Interviewer: The target is phage antitermination protein Q from Psychromonas: MSLNSNTCWLLSQWSIWARVGRAVPNGYGESPMFKEVAAKITKPNIMITDDEAMQIDAILAKLNVRDAEMAKAVVTYHFSNGNASHVARVLSYDAKKKINRKRADVLVKAGTAWVDACLFMNEVA

The starting design is a minibinder of 93 residues: SEYRRLLREFRERLERLKEYYLNASDPVEAIAGLKYLLRSFFRRIRGMSVSEEKIEALRKLIRMIEEKEEKGPPSEEEAEELFERAREILKAQ

Modelled complex:
């Protein structure tokens, strides 16, 4: 099927949360622009709780310390709705050298497996 | 009680998940999200007084989802059945 569909699904959910839920400060909900954004934040596309999303965020922060390139690959992949070619372009720009799609795919898969392992360890604790 | 509040929370989350993914004809993502939800519920009831019947039913359902994922993409009908089983587990009792 997939490398733990639970983890892939959860990372996708985290990416939505990170773009919408985390970005709306208190006090900005009174403007027409932020009222619309705040309504989207509370809307049904986010199927996980804030606490659950924050757990993923913390795991990704740890991955970033361990392997920043891998963390960036996973984050960019989900922010781009699964676009590995875009990941390759972003990583190439940051590294100032060509990183092809195949390498980007490897980094995304490896990072996802790392997140999956962290989630597993949290569940058995 | 806390257990009944948890049941209400997870019933609501279950219905939102079903509405979003099954109405969009995405049974693969539906059962992935369902598996996550059930595992989360299982963790949250750890240490509570929950019947052995419900614990076993929950464990069995999670195993069924894993088997469906392994056999390839589930049909919408298969995903609907798994959601119905989850709804039964989350009934107040």
């Amino acid at each position: 099927m997939s490398l733990n569909s639970n983890t892939c699904w959860l990372l996708s959910q985290w990416s939505i949360w990170a773009r919408v839920g985390r970005a709306v400060p208190n006090g900005y909900g009174e403007s027409p622009m932020f009222k619309e954004v705040a309504a989207k934040i509370t809307k049904p596309n986010i199927m996980i709780t804030d606490d659950e999303a924050m757990q993923i965020d913390a795991i990704l922060a740890k991955l970033n310390v361990r392997d920043a390139e891998m963390a960036k690959a996973v984050v960019t992949y989900h922010f781009s709705n699964g676009n590995a070619s875009h990941v390759a372009r972003v990583l190439s720009y940051d590294a100032k050298k060509k990183i092809n799609r195949k390498r980007a795919d490897v980094l995304v898969k490896a990072g996802t497996a790392w997140v999956d392992a962290c989630l597993f360890m949290n569940e058995v604790a | 009680s806390e257990y009944r509040r948890l049941l209400r929370e997870f019933r609501e989350r279950l219905e939102r998940l079903k509405e979003y993914y099954l109405n969009a004809s995405d049974p693969v993502e539906a059962i992935a999200g369902l598996k996550y939800l059930l595992r989360s519920f299982f963790r949250r009831i750890r240490g509570m007084s929950v019947s052995e019947e419900k614990i076993e039913a929950l464990r069995k359902l999670i195993r069924m989802i894993e088997e469906k994922e392994e056999k390839g993409p589930p049909s919408e009908e298969e995903a609907e059945e798994l959601f119905e089983r989850a709804r039964e587990i989350l009934k107040a009792q």

How does it sit on the target?

Designer: Every structure and binding outcome here comes from computation rather than measurement. On the binder's first helix, Arg13 forms a salt bridge with target Glu52, Leu17 and Tyr20 rest against target Met47, and Tyr21 hydrogen-bonds to target Trp9. On the second, Tyr36 lies among target Asn6, Trp9, Leu10 and Ile48, and joins Ser40 in hydrogen-bonding to target Glu52. Binder Arg43 and Arg46 reach target Glu123.

Interviewer: The first trial puts alanine in place of binder Lys35, which leans on target Asn6 from the second helix. What happens?

Designer: Predicted binding is essentially unchanged, so the starting design remains the baseline, the best design so far and the one each swap builds on. Alanine only grazes Asn6, which suggests that the lysine's contact adds little.

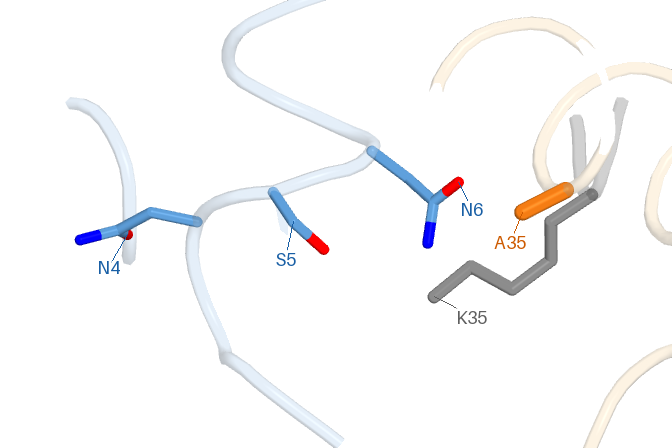
Alanine (orange) in place of binder Lys35 (gray), with target Asn4, Ser5 and Asn6 (blue). Dashes in these pictures mark polar contacts in a single prediction; the text counts only contacts that most of the models share.

Interviewer: Binder Glu29, on the same helix, just brushes target Trp9. What about isoleucine in its place?

Designer: Predicted affinity falls sharply, and the binder has no reliable placement on the target. Losing the charge may matter, and isoleucine branches right beside the backbone, a shape that tends to suit helices less well.

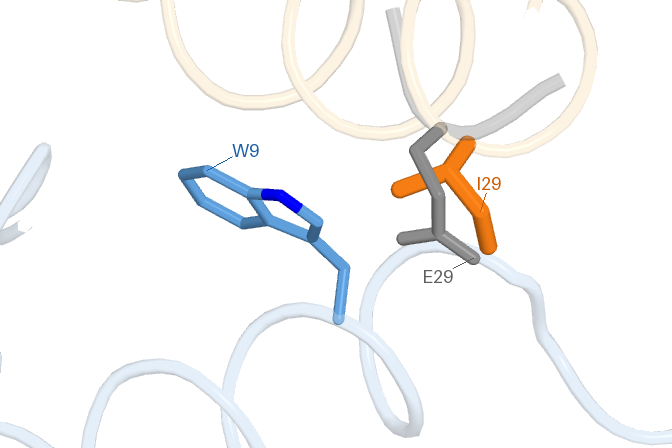
Isoleucine in place of binder Glu29, with target Trp9.

Interviewer: And valine in place of that same Glu29 beside target Trp9?

Designer: It is strongly disfavored by the calculation, again leaving the pose uncertain. Valine is also nonpolar and branches at the same point, so the cause may be shared.

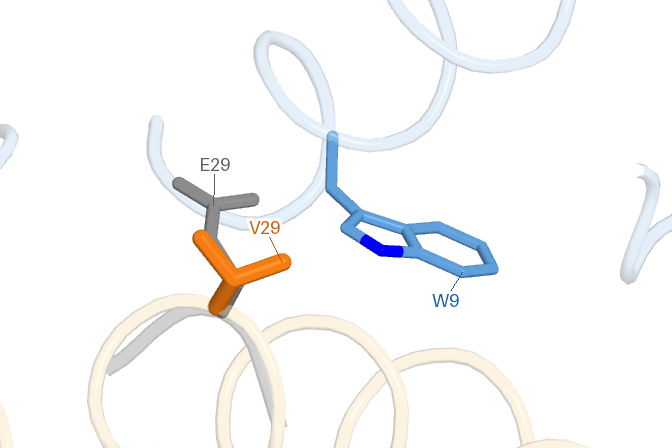
Valine in place of binder Glu29, with target Trp9.

Interviewer: On the binder's third helix, Glu69 hydrogen-bonds to target Ser5. How does phenylalanine fare in its place?

Designer: The modelled interaction gets weaker, with no dependable arrangement to inspect. The ring cannot make that hydrogen bond, and its bulk may be awkward next to a small polar residue.

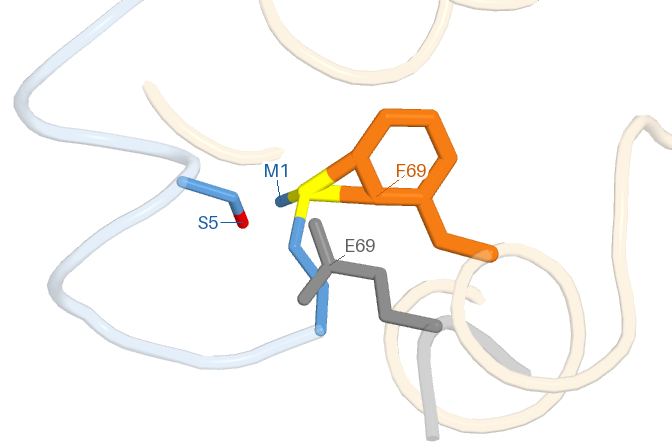
Phenylalanine in place of binder Glu69, with target Met1 and Ser5.

Interviewer: What about serine in place of binder Arg13, the salt-bridge partner of target Glu52?

Designer: Predicted binding is greatly reduced, and no clear docking emerges. Serine is short and neutral, so it probably leaves that acidic part of the target without a useful countercharge.

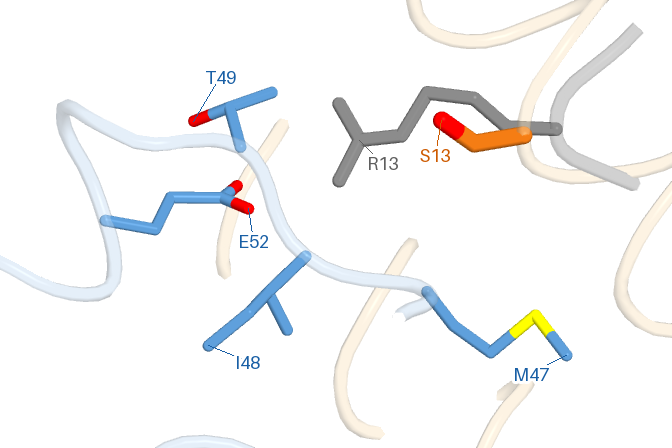
Serine in place of binder Arg13, with target Met47, Ile48, Thr49 and Glu52.

Interviewer: One turn along, binder Leu17 rests on target Met47. What does proline do in its place?

Designer: It is predicted to destabilize the complex severely, and the pose cannot be trusted. Proline lacks the backbone hydrogen that helical bonding requires, so it likely distorts a helix carrying several interface residues.

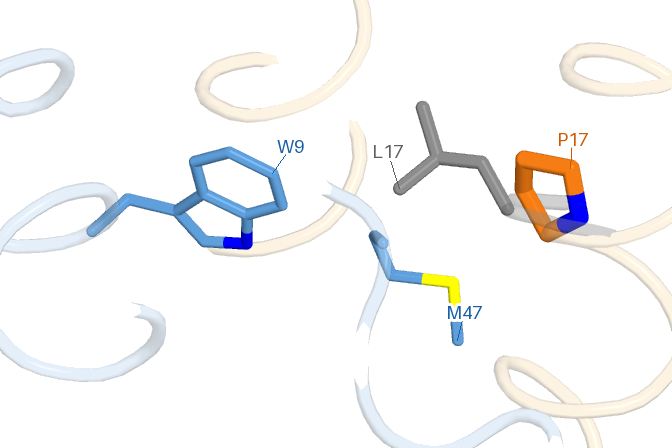
Proline in place of binder Leu17, with the variant laid onto the earlier design's pose beside target Trp9 and Met47.

Interviewer: Binder Gly33, on the second helix, makes faint contact with target Trp9. Suppose phenylalanine takes its place.

Designer: The modelled interaction gets much weaker, without a convincing placement. Glycine has no side chain, and a ring may fill space the helix needs to approach Trp9.

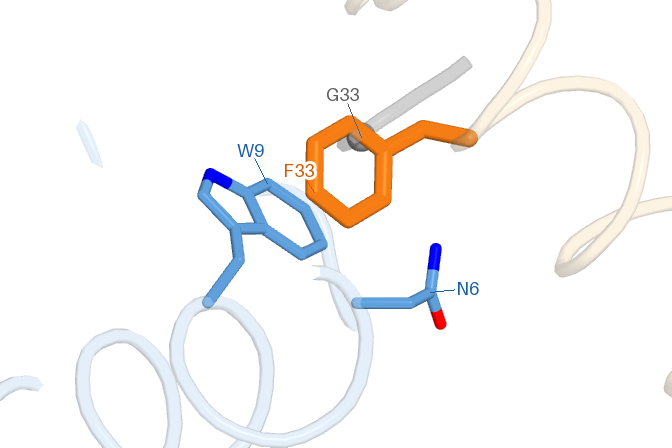
Phenylalanine in place of binder Gly33, with target Asn6 and Trp9.

Interviewer: Its neighbor Ala32 sits against target Ser5 and Trp9. What about asparagine in place of Ala32?

Designer: Predicted affinity rises, and this becomes the baseline. Asn32 keeps the Trp9 contact but no longer rests on Ser5, and binder Glu69 loses its hydrogen bond to that serine. An amide may suit this partly polar patch, but the contacts don't explain the gain.

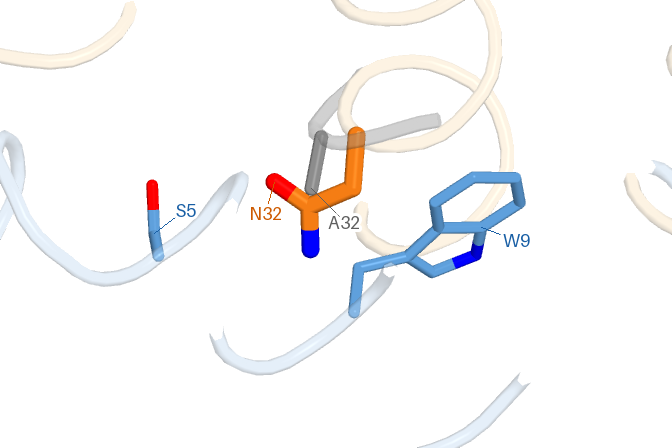
Asparagine in place of binder Ala32, with target Ser5 and Trp9.

Interviewer: From there, a trial puts methionine in place of binder Glu29, still skimming target Trp9. What follows?

Designer: Predicted binding is reduced, so Glu29 stays. Methionine does settle against Trp9, while binder Asn32 meets target Ser5. At target Glu123, binder Arg39 gains a salt bridge and Arg46 loses its hydrogen bond to the backbone. Since methionine is unbranched, branching alone cannot explain the preference at 29, and glutamate's charge probably contributes.

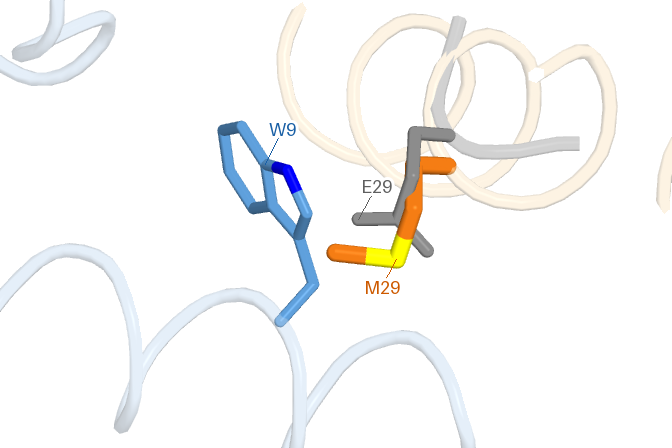
Methionine in place of binder Glu29, with target Trp9.

Interviewer: How about serine in place of binder Asn32, which lies against target Trp9?

Designer: The calculation disfavors it, and Asn32 is kept. Serine touches Trp9 too, so the contacts offer no clear reason. Polarity alone seems insufficient, and asparagine's longer reach may be what both serine and alanine lack.

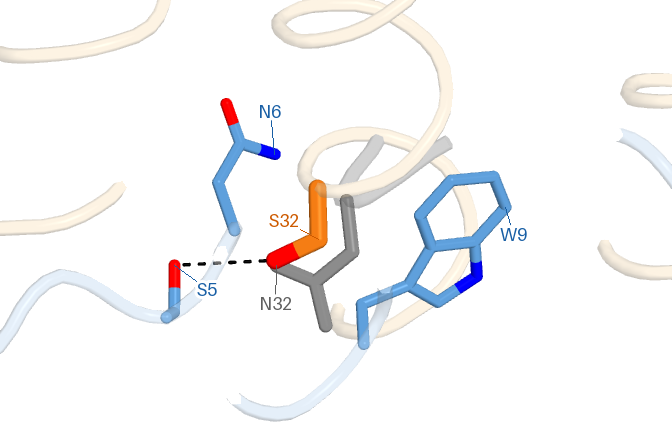
Serine in place of binder Asn32, with target Ser5, Asn6 and Trp9.

Interviewer: Binder Lys35 still leans on target Asn6. What comes of leucine in its place?

Designer: The swap is predicted to stabilize the complex, and it joins Asn32 in the baseline. Leucine itself hardly reaches Asn6, but the backbone of binder Asn32 now hydrogen-bonds to that residue, and binder Arg16 bonds to the backbone of target Lys43. Alanine also removed the charge, without benefit in the earlier design, so leucine's bulk may help indirectly by adjusting how the binder sits.

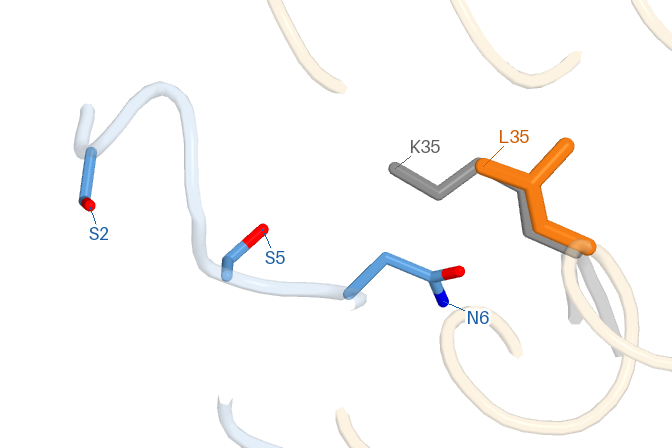
Leucine in place of binder Lys35, with target Ser2, Ser5 and Asn6.

Interviewer: And glutamate in place of binder Lys71, a third-helix residue with no consistent target contact?

Designer: Predicted affinity holds about level, and the baseline stands. Glutamate makes no lasting contact either, so the charge reversal is probably too remote to matter.

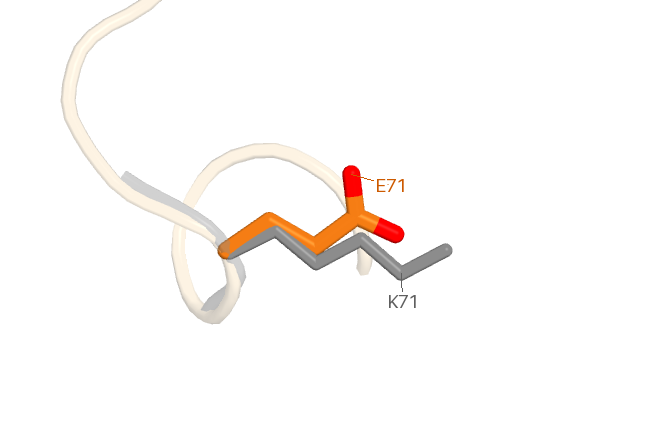
Glutamate in place of binder Lys71, with no target residue close enough to draw.

Interviewer: Arg16, on the binder's first helix, hydrogen-bonds to the backbone of target Lys43 and Ile46 and touches Met47. What about phenylalanine in its place?

Designer: Predicted affinity falls steeply. The ring lies against target Asn45 and Met47, and binder Tyr21 also reaches Met47, but the hydrogen bonds from position 16 are gone. This target loop appears to need a donor for its backbone oxygens, which extra packing cannot supply.

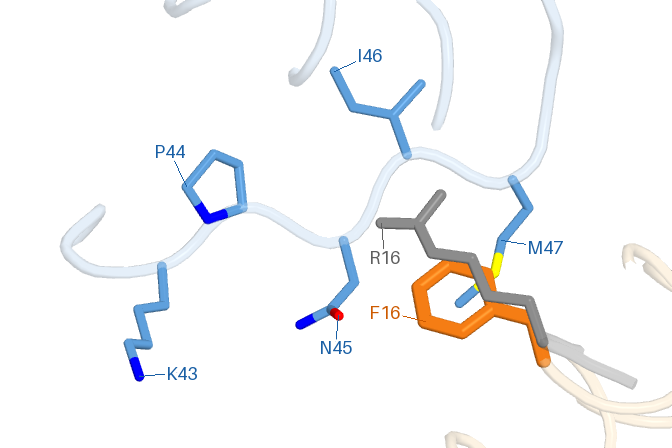
Phenylalanine in place of binder Arg16, with the target loop from Lys43 to Met47.

Interviewer: What does asparagine do in place of binder Leu17, against target Met47?

Designer: Predicted binding is about the same, so Leu17 stays. Asparagine still touches Met47, but binder Arg16 loses its hold on the loop. New hydrogen bonds may compensate, running from binder Arg13 to the backbone of target Met47 and from binder Tyr20 and Glu29 to target Trp9. This tolerance supports the idea that proline's problem was the helix.

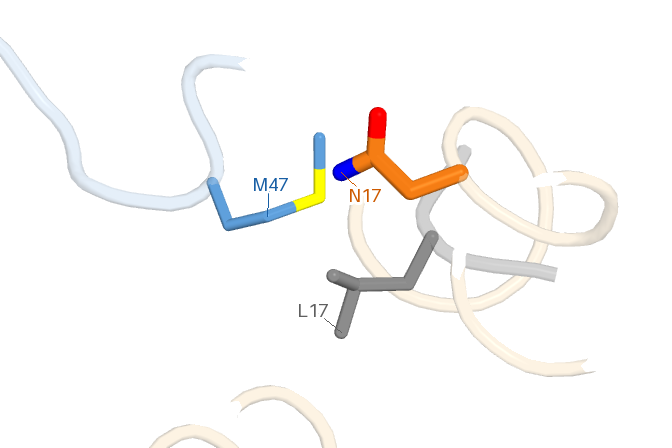
Asparagine in place of binder Leu17, with the old binder laid onto the new pose beside target Met47.

Interviewer: And tryptophan in place of binder Gly33, at the edge of target Trp9?

Designer: That swap is heavily disfavored by the calculation and yields no credible pose. As with phenylalanine, crowding is the likely cause, though small side chains are untested here.

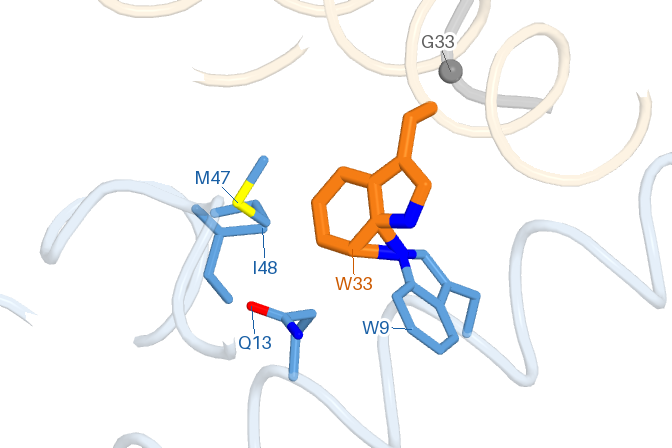
Tryptophan in place of binder Gly33, with target Trp9, Gln13, Met47 and Ile48.

Interviewer: Binder Tyr36 now contacts target Trp9, Leu10, Ile48 and Glu52, hydrogen-bonding to the glutamate. How does histidine fare in its place?

Designer: The modelled interaction gets stronger, and His36 enters the baseline. It preserves all those contacts, including the hydrogen bond. Binder Asn32 also gains hydrogen bonds to target Ser5 and the backbone of target Asn6. The smaller ring may do tyrosine's job while letting the helix settle more snugly.

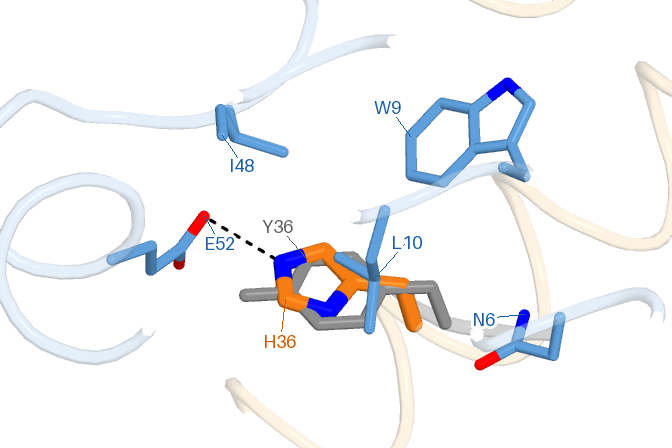
Histidine in place of binder Tyr36, with target Asn6, Trp9, Leu10, Ile48 and Glu52.

Interviewer: What about valine in place of binder Ile31, which is on the second helix but has no regular contact with the target?

Designer: There is no real change in predicted binding, and Ile31 is retained. Valine doesn't engage the target either, and trimming one carbon presumably disturbs little.

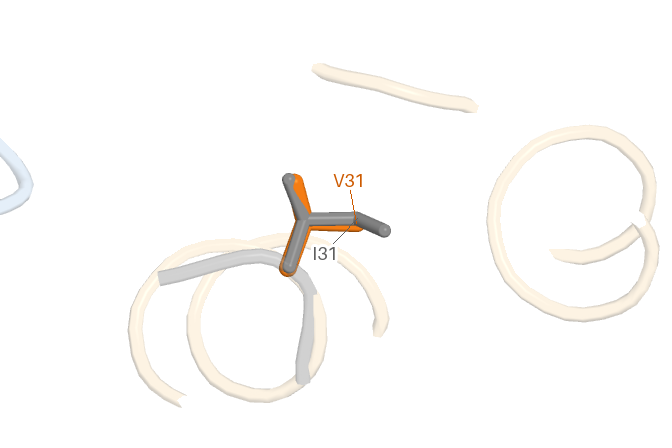
Valine in place of binder Ile31, with no target residue near enough to show.

Interviewer: Suppose proline goes in place of binder Arg16, which holds target Lys43, Ile46 and Met47.

Designer: It is predicted to destabilize the complex greatly. Proline keeps no steady contact with the target. Like phenylalanine, it cannot donate hydrogen bonds to the loop, and it may also bend the helix.

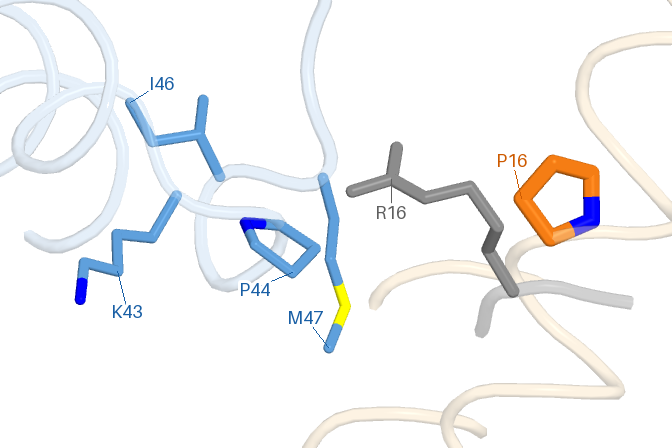
Proline in place of binder Arg16, with target Lys43, Pro44, Ile46 and Met47.

Interviewer: In this baseline, binder Glu29 lies against target Trp9. What happens with alanine in its place?

Designer: Predicted affinity falls, so the swap is dropped. Alanine scarcely reaches Trp9, and binder Tyr21 loses both its packing and its hydrogen bond there. Binder Asn32 trades a hydrogen bond with target Ser5 for one with Asn6, and binder Arg13 picks up target Thr49. Alanine suits helices well, so glutamate's length and charge together may help organize this region.

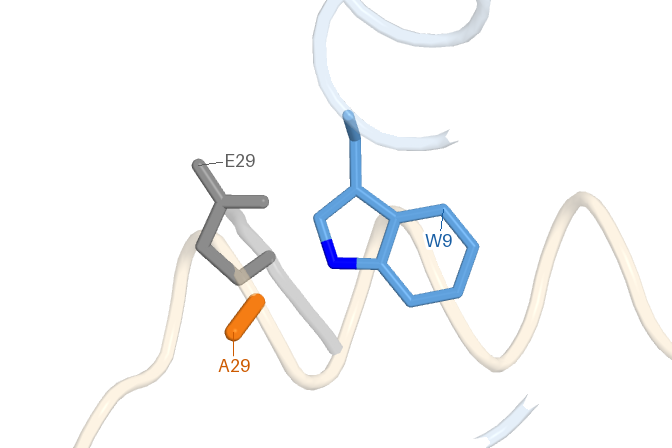
Alanine in place of binder Glu29, with target Trp9.

Interviewer: Which design comes out best overall?

Designer: The one with asparagine in place of Ala32, leucine in place of Lys35 and histidine in place of Tyr36. Its predicted binding is greatly improved over the start, and its interface is modelled with confidence. Its sequence is: SEYRRLLREFRERLERLKEYYLNASDPVEAINGLLHLLRSFFRRIRGMSVSEEKIEALRKLIRMIEEKEEKGPPSEEEAEELFERAREILKAQ

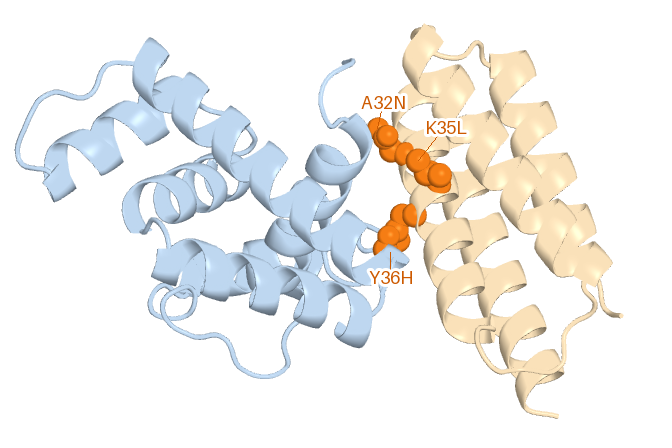
The whole final complex, with the target pale blue, the binder pale orange and the side chains that differ from the start as orange spheres.

Interviewer: So what does this target want from a binder?

Designer: The predictions favor a helix fitted closely around target Trp9. On the binder, that means an amide at 32 to bond with target Ser5 and Asn6, leucine at 35 beside that asparagine, and a compact polar ring at 36 that touches target Trp9, Leu10 and Ile48 while bonding to Glu52. Binder Tyr21 and Glu29 also flank the tryptophan, and glutamate is preferred over every nonpolar replacement tried.

They also favor arginine at binder position 13, to pair with target Glu52, and at 16, to bond with the backbone of target Lys43 and Ile46. Binder position 17 accepts leucine or asparagine against target Met47. Binder Tyr20, Arg39, Ser40 and Arg46 complete the interface, though no swap tests them.

The predictions argue against large rings at binder position 33, phenylalanine at 69, proline at 16 or 17, and trading the charged side chains at 16 and 29 for hydrophobic packing.